# Fitting a minibinder to a fish esterase

How can a small protein cover a surface that is both oily and charged? This site on 1-alkyl-2-acetylglycerophosphocholine esterase, from a teleost fish, mixes hydrophobic side chains with lysines and amides. Burying the oily groups is generally favorable, but polar groups need new partners when they lose their water.

The target sequence: MENQSLNYKNVWIVGDSYIRRGEERARETMGTSLGLDARVQWIGWGGLRWERLLPFIHQSLRGRAAPDVLLIHCGGNDLGNTKSLRLVADMKRDLQDLHWRFPGTKILLSAISQRRRWRTANPGKIDKTRKWVNNVMATFVQSFGGIFIPHPTIKFDNADLFLKDGVHLTPRGNYIFLNSMVHSLKD

The starting minibinder: MSEEREFRTRRDILEQARPRLKYNYKFFEEFAEDFDPEERKLLRQLMREVAEFVRRFEEEERRAR

Co-folded model of the target and the binder:
Amino acid sequence: MENQSLNYKNVWIVGDSYIRRGEERARETMGTSLGLDARVQWIGWGGLRWERLLPFIHQSLRGRAAPDVLLIHCGGNDLGNTKSLRLVADMKRDLQDLHWRFPGTKILLSAISQRRRWRTANPGKIDKTRKWVNNVMATFVQSFGGIFIPHPTIKFDNADLFLKDGVHLTPRGNYIFLNSMVHSLKD
Amino acid sequence: MSEEREFRTRRDILEQARPRLKYNYKFFEEFAEDFDPEERKLLRQLMREVAEFVRRFEEEERRAR
């Protein structure tokens, strides 16, 4: 009877304020290692837009071995500010580059979450665009063996998951966000 | 990695991909006028790539059974 052993993993979790706040919530709850037998590094930057992600990752990796897992949460700050086709093109280009450059790294892409408030004029269109971007990128990431992390519980109409700004999550919302990541990292 | 886990994972991907593809076509139909002709051409190419991915995954699932 054979069993597969899980190897220790070096995990990088990179992204915008959702990642920064997710780290804070993890510290308060399950610990920043997320209960994994792995070294987890959190690299979050408030307001991060996608165009800054790849330089940010490359700078952080300078002089270090590539991680076993690279989990990315970014793109929400681009919606309503960057044309959606340009955002998708940039996301495809950059994830393909990361996959090609670091073939031993499993790429996990975290879905752009719904918000109760978008800073620009047409929130209904922005939310539909968000879903379209997520759908395209889920298929793309899966096409090279990566993993897409959905956040089905974090919905516009679950107001209790959002702070008053309608963008950032309550402690309960952040815990749900973290659990989605943990489930995907255990696979 | 067990073959059972890989088979289950591929099936899950297909079950997720079909409604995503359907939504993507609906999105394009609803918002096509927000894109100029060159952008619409790129969108159609992107949708064809996604559809082709789904078809290839369906073929791989059948062979793995």

The binder has 65 residues and meets the site with two helices. Every target residue named here is numbered 83 or higher, so lower numbers belong to the binder. Each mutant is made from, and compared with, the best design so far, called the reference. However believable, the structures and binding effects are computed predictions, not measurements.

## 1. Position 20

What happens on changing arginine 20 to histidine, in the first helix? The mutant is far less likely to bind, by the model. Arg20 lies against the target's Asn135 and Ala138 and hydrogen-bonds to Gln142. Histidine is shorter and mostly neutral, so it may fail to span that patch, though there is no reliable structure to confirm this.

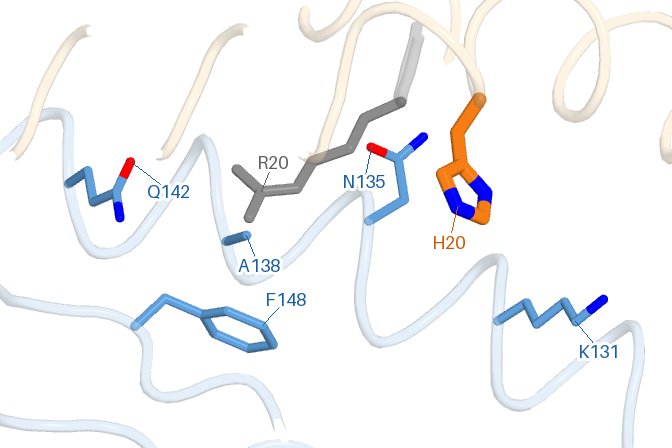
Arginine 20 to histidine, with the old side chain gray, the new one orange, and target Lys131, Asn135, Ala138, Gln142 and Phe148 blue. Each close-up shows one of several predicted models, with close polar atoms joined by dashes; the discussion ignores those that don't recur across predictions.

## 2. Position 43

How does the second helix take a change of leucine 43 to tyrosine? This mutant comes out ahead in the prediction and becomes the reference. Tyr43 touches Leu85 and Trp132, as leucine does, while Leu46, Glu49 and Val50 gain contact with Phe140. The larger ring may settle the helix differently against the target.

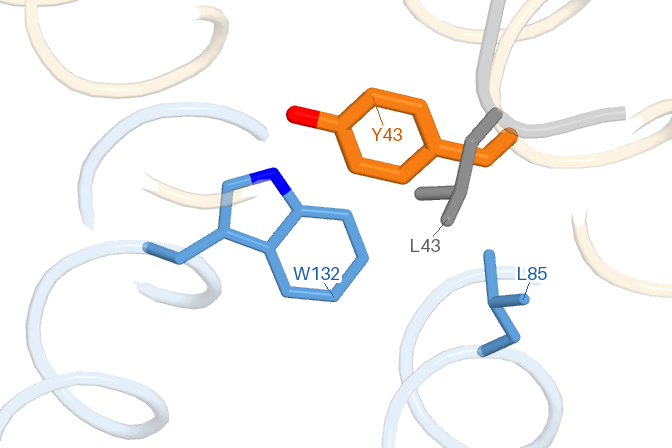
Leucine 43 to tyrosine, beside target Leu85 and Trp132.

## 3. Position 23

What follows from changing tyrosine 23 to tryptophan, in the first helix? The design is predicted to bind more tightly, and the change is carried forward. Tyrosine's hydrogen bond to the Lys128 backbone goes, but Trp23 rests against that lysine as well as Lys131 and Trp132.

Nearby, Asn24 gains hydrogen bonds to Asn135 and the Trp132 backbone, and Arg20 trades its bond to Gln142 for a backbone hydrogen bond with Asn135. The broader ring and these new bonds plausibly outweigh the packing lost at Phe35 and Leu46.

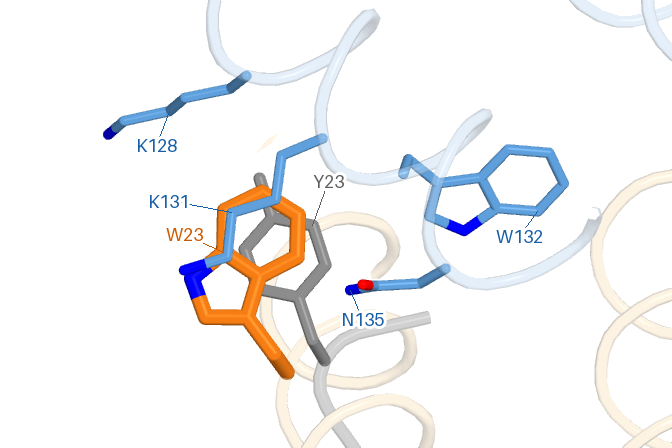
Tyrosine 23 to tryptophan, among target Lys128, Lys131, Trp132 and Asn135.

## 4. Position 20

What does arginine 20 to lysine do, given that both are positive? It puts the mutant far behind in the prediction. In the reference, Arg20 touches Asn135, Ala138 and Phe148; lysine keeps only the packing against Asn135 and loses the backbone hydrogen bond. Arginine's reach and flat guanidinium group seem to supply something that charge alone cannot.

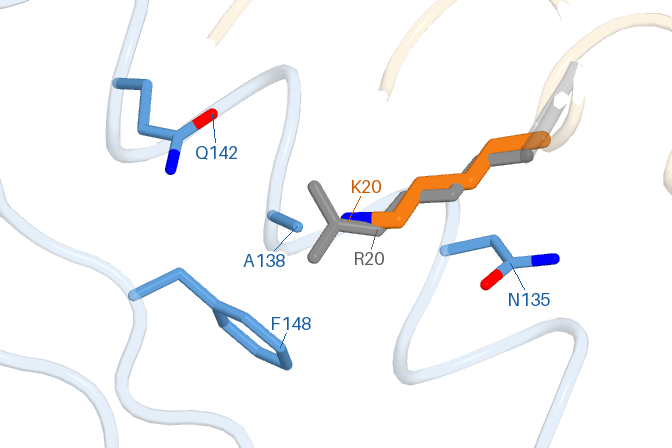
Arginine 20 to lysine, near target Asn135, Ala138, Gln142 and Phe148.

## 5. Position 31

How does phenylalanine 31 to isoleucine fare, late in the first helix? Predicted binding is much weaker. Phe31 lies against Lys125 and Lys128, whereas isoleucine finds no lasting contact with the target. Lysine has a hydrocarbon stem beneath its charged tip, and a flat ring probably covers those stems better than a short, branched group.

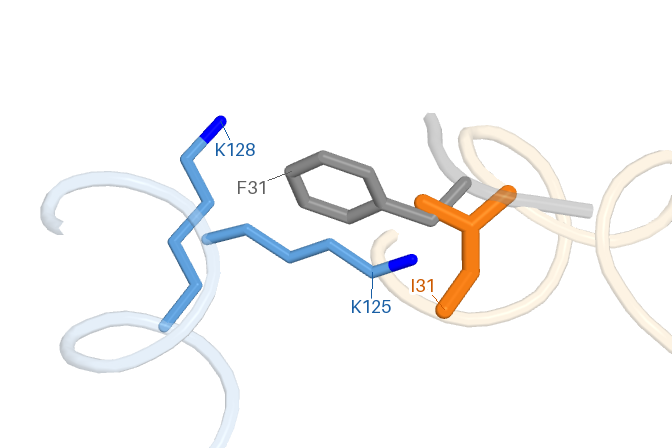
Phenylalanine 31 to isoleucine, with target Lys125 and Lys128.

## 6. Position 13

Does moving a methyl branch, by changing isoleucine 13 to leucine, matter? By the model, the mutant is less likely to bind. Either side chain touches Gln142 from the first helix, so the local contact does not explain the result. Among several shifts elsewhere, the backbone hydrogen bonds linking Arg20 to Asn135 and Asn24 to Trp132 disappear, which may contribute.

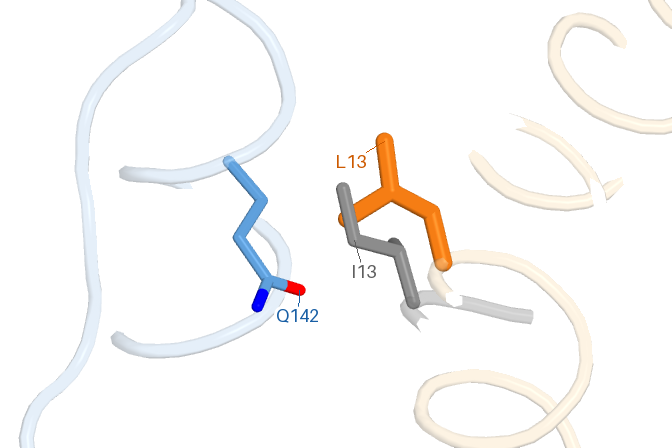
Isoleucine 13 to leucine, next to target Gln142.

## 7. Position 31

What about a polar option, phenylalanine 31 to glutamine? The prediction places it far behind the reference. Gln31 only grazes Lys125 and gives up the ring's contact with Lys128. An amide could in principle accept a hydrogen bond from lysine, but here it appears to be no substitute for aromatic surface.

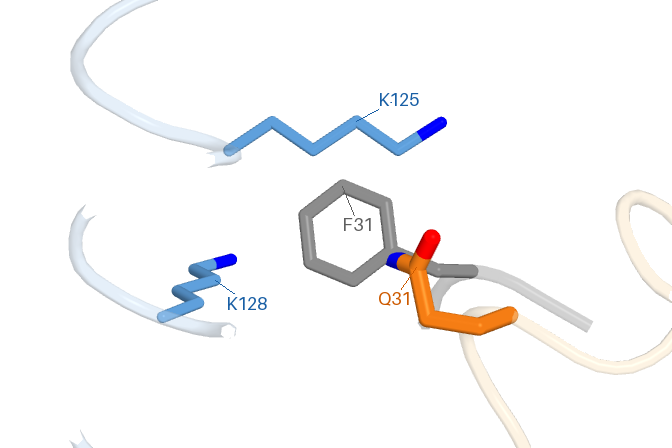
Phenylalanine 31 to glutamine, with target Lys125 and Lys128.

## 8. Position 31

And how does a small side chain do, with phenylalanine 31 to serine? This mutant is predicted to bind much more weakly. Ser31 keeps hold of neither lysine, and Arg20, Asn24 and Tyr43 lose hydrogen bonds, although others form. With branched, polar and small replacements all behind, the ring's size and shape are the likely advantage.

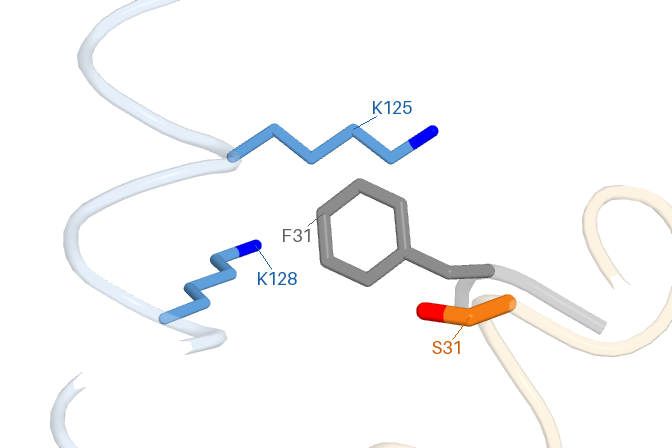
Phenylalanine 31 to serine, with target Lys125 and Lys128.

## 9. Position 34

What comes of lengthening an acid, aspartate 34 to glutamate? The two designs finish about level in the prediction, and the reference keeps aspartate. From the end of the first helix, Glu34 preserves the salt bridge to Lys125, though not the packing against it. That suggests the charge pairing matters more than the exact length.

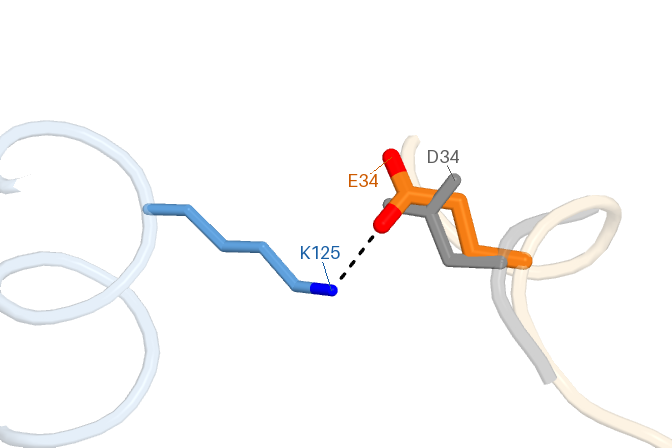
Aspartate 34 to glutamate, beside target Lys125.

## 10. Position 20

What is the effect of changing arginine 20 to alanine? The model makes binding far less likely. Ala20 still touches Asn135, but the backbone hydrogen bond and the contacts with Ala138 and Phe148 are gone. Alanine suits a helix well, yet its methyl group apparently leaves too much of this patch uncovered.

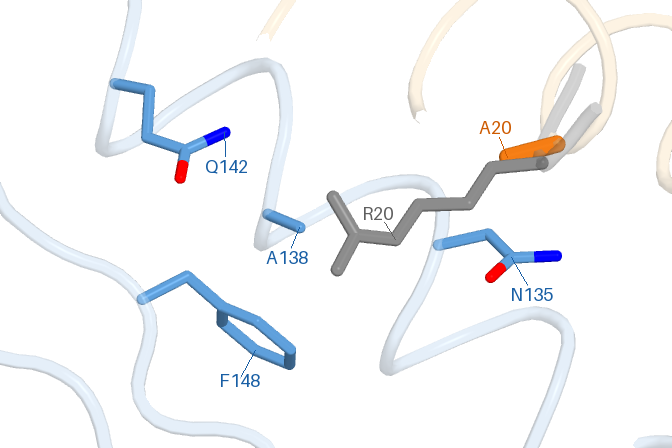
Arginine 20 to alanine, near target Asn135, Ala138, Gln142 and Phe148.

## 11. Positions 30, 39 and 46

What if glutamate 30 to serine, glutamate 39 to glutamine and leucine 46 to phenylalanine arrive together? The combination comes out far behind in the prediction, with no dependable placement on the target.

In the reference, Glu30 and Glu39 form salt bridges with Lys128 and Lys83, respectively, while Leu46 sits among Val88, Lys92 and Trp132. Lost charge pairs or crowding by the new ring could be responsible, but this mutant cannot separate them.

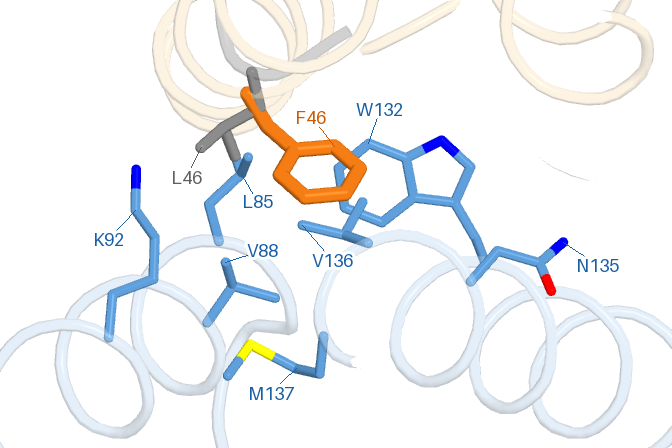
Leucine 46 to phenylalanine, laid onto the earlier design's pose near target Leu85, Val88, Lys92, Trp132 and Val136.

## 12. Position 27

How does the first helix respond to phenylalanine 27 to valine? Binding is predicted to weaken greatly. Phe27 spans Lys128, Thr129 and Trp132, while valine makes no consistent contact. Phe31 also leaves Lys125 and meets Trp132, perhaps shifting toward the vacated space without making up for the missing ring.

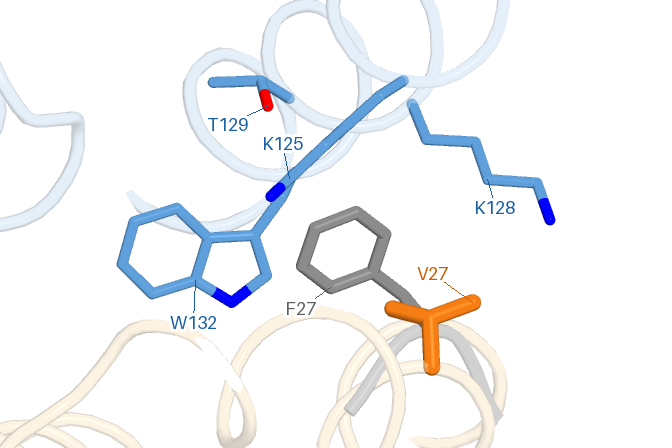
Phenylalanine 27 to valine, among target Lys125, Lys128, Thr129 and Trp132.

## 13. Position 24

What happens when shape stays similar but charge differs, as in asparagine 24 to aspartate? The mutant is much less likely to bind, by the model. Asn24 hydrogen-bonds to Asn135 and the Trp132 backbone, and the mutant's own contacts are too uncertain to read. Aspartate's side chain cannot donate a hydrogen bond, and burying its charge would probably be costly.

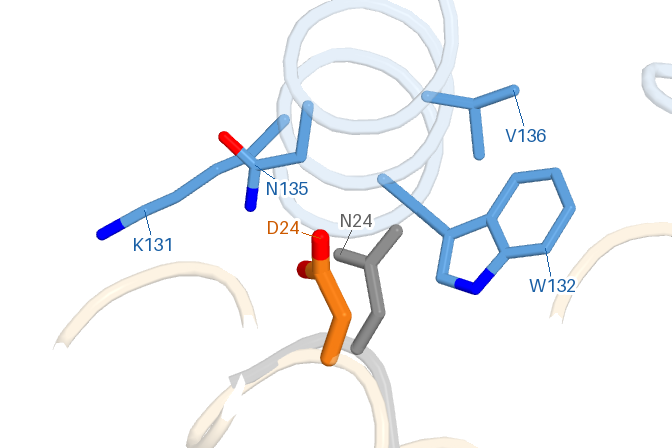
Asparagine 24 to aspartate, laid onto the earlier design's pose by target Lys131, Trp132, Asn135 and Val136.

## 14. Position 16

How does another amide-to-acid change, glutamine 16 to glutamate, turn out? Predicted binding is about the same, and the reference stands. Both side chains merely brush Gln142. Presumably this first-helix position is exposed enough for a new charge to stay surrounded by water.

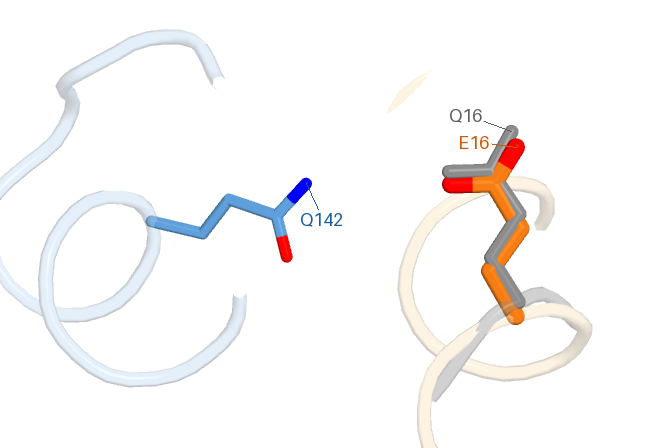
Glutamine 16 to glutamate, near target Gln142.

## 15. Position 34

What does an aromatic ring bring, in aspartate 34 to tyrosine? The mutant falls far behind in the prediction, and no trustworthy bound arrangement emerges. Tyrosine cannot reproduce Asp34's salt bridge with Lys125. Since glutamate is tolerated, the missing charge is a reasonable explanation, though added bulk may also count.

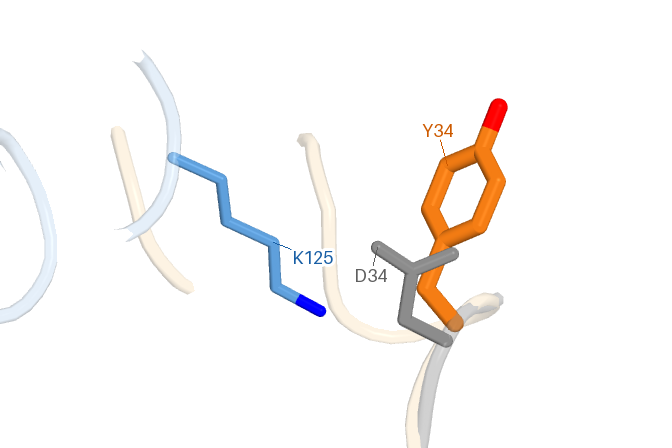
Aspartate 34 to tyrosine, laid onto the earlier design's pose beside target Lys125.

## 16. Position 24

Where does asparagine 24 to tryptophan leave the design? It is predicted to bind far more weakly. Asn24 fits against Trp132 and Asn135, whereas the mutant cannot be placed with confidence. An indole is probably too large to reproduce the amide's hydrogen bonds. Taken with aspartate, this suggests that both size and bonding pattern matter.

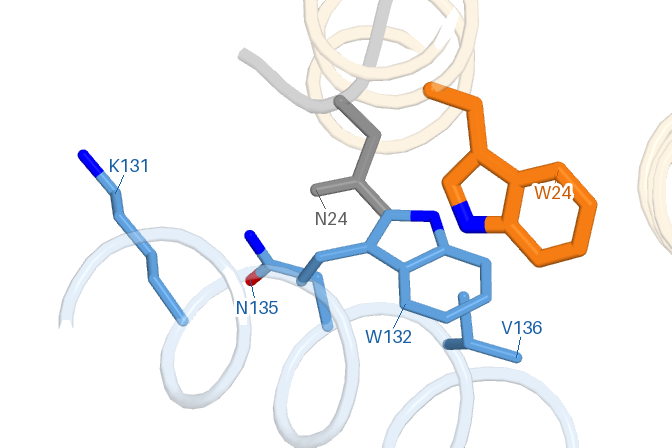
Asparagine 24 to tryptophan, by target Lys131, Trp132, Asn135 and Val136.

## 17. Positions 9, 53 and 54

What results from combining threonine 9 to lysine, phenylalanine 53 to isoleucine and valine 54 to isoleucine? The mutant is more likely to bind, by the model, and all three changes are kept.

Position 9, in the first helix, has no stable target contact before or after. In the second helix, Ile53 retains the ring's contacts with Thr139 and Ser143 and adds Phe140, while Ile54 just reaches Thr139, where valine has no regular contact. A better hydrophobic fit is plausible, but no single change can be credited.

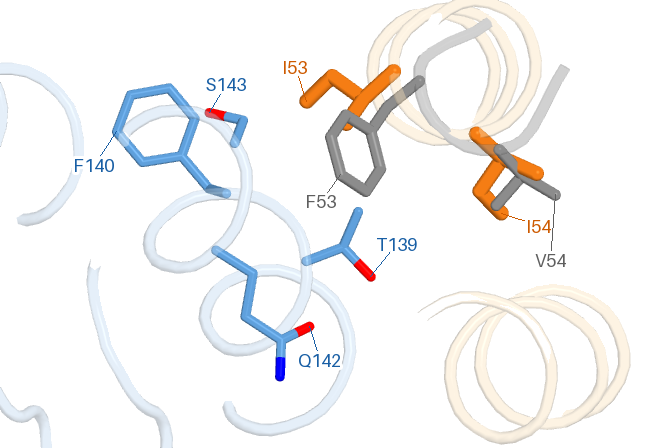
Phenylalanine 53 to isoleucine and valine 54 to isoleucine, with target Thr139, Phe140, Gln142 and Ser143.

## What the predictions favor

The best design carries Lys9, Trp23, Tyr43, Ile53 and Ile54. It comes out far ahead of the start in the prediction, with a confidently modelled interface.

Its sequence: MSEEREFRKRRDILEQARPRLKWNYKFFEEFAEDFDPEERKLYRQLMREVAEIIRRFEEEERRAR

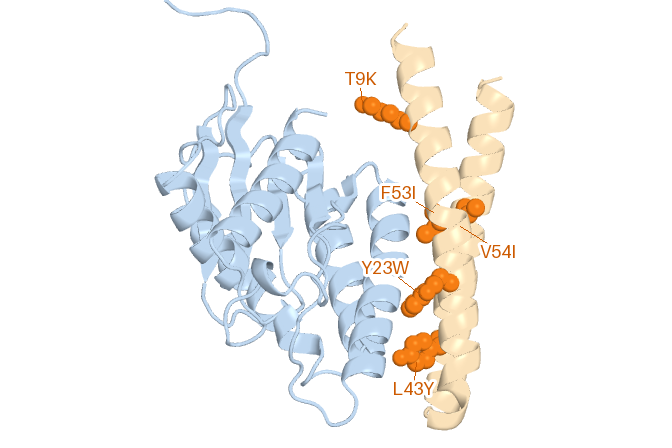
The whole final complex, with the target pale blue, the binder pale orange and the side chains that differ from the start as orange spheres.

On the first helix, the predictions favor a row of aromatic rings, Trp23, Phe27 and Phe31, covering the target's Trp132 and neighboring lysines. Beside them, position 24 appears to need asparagine's small, neutral amide, and position 20 an arginine that extends across Asn135, Ala138 and Phe148. Position 34 accepts either acid opposite Lys125, and isoleucine is preferred to leucine at position 13.

On the second helix, they favor tyrosine over leucine at position 43, against Leu85 and Trp132. Leu46, Val50 and Ile53 continue the hydrophobic face, and Glu30, Glu39 and Glu49 pair with target lysines around the site, although none of these is tested alone.

The predictions argue against replacing the rings at 27 or 31 with smaller side chains, shortening Arg20, putting an acid or a bulky ring at 24, and trading the acid at 34 for tyrosine. Even a conservative change can be costly where a side chain is closely engaged, while a peripheral position such as 16 seems to leave more freedom.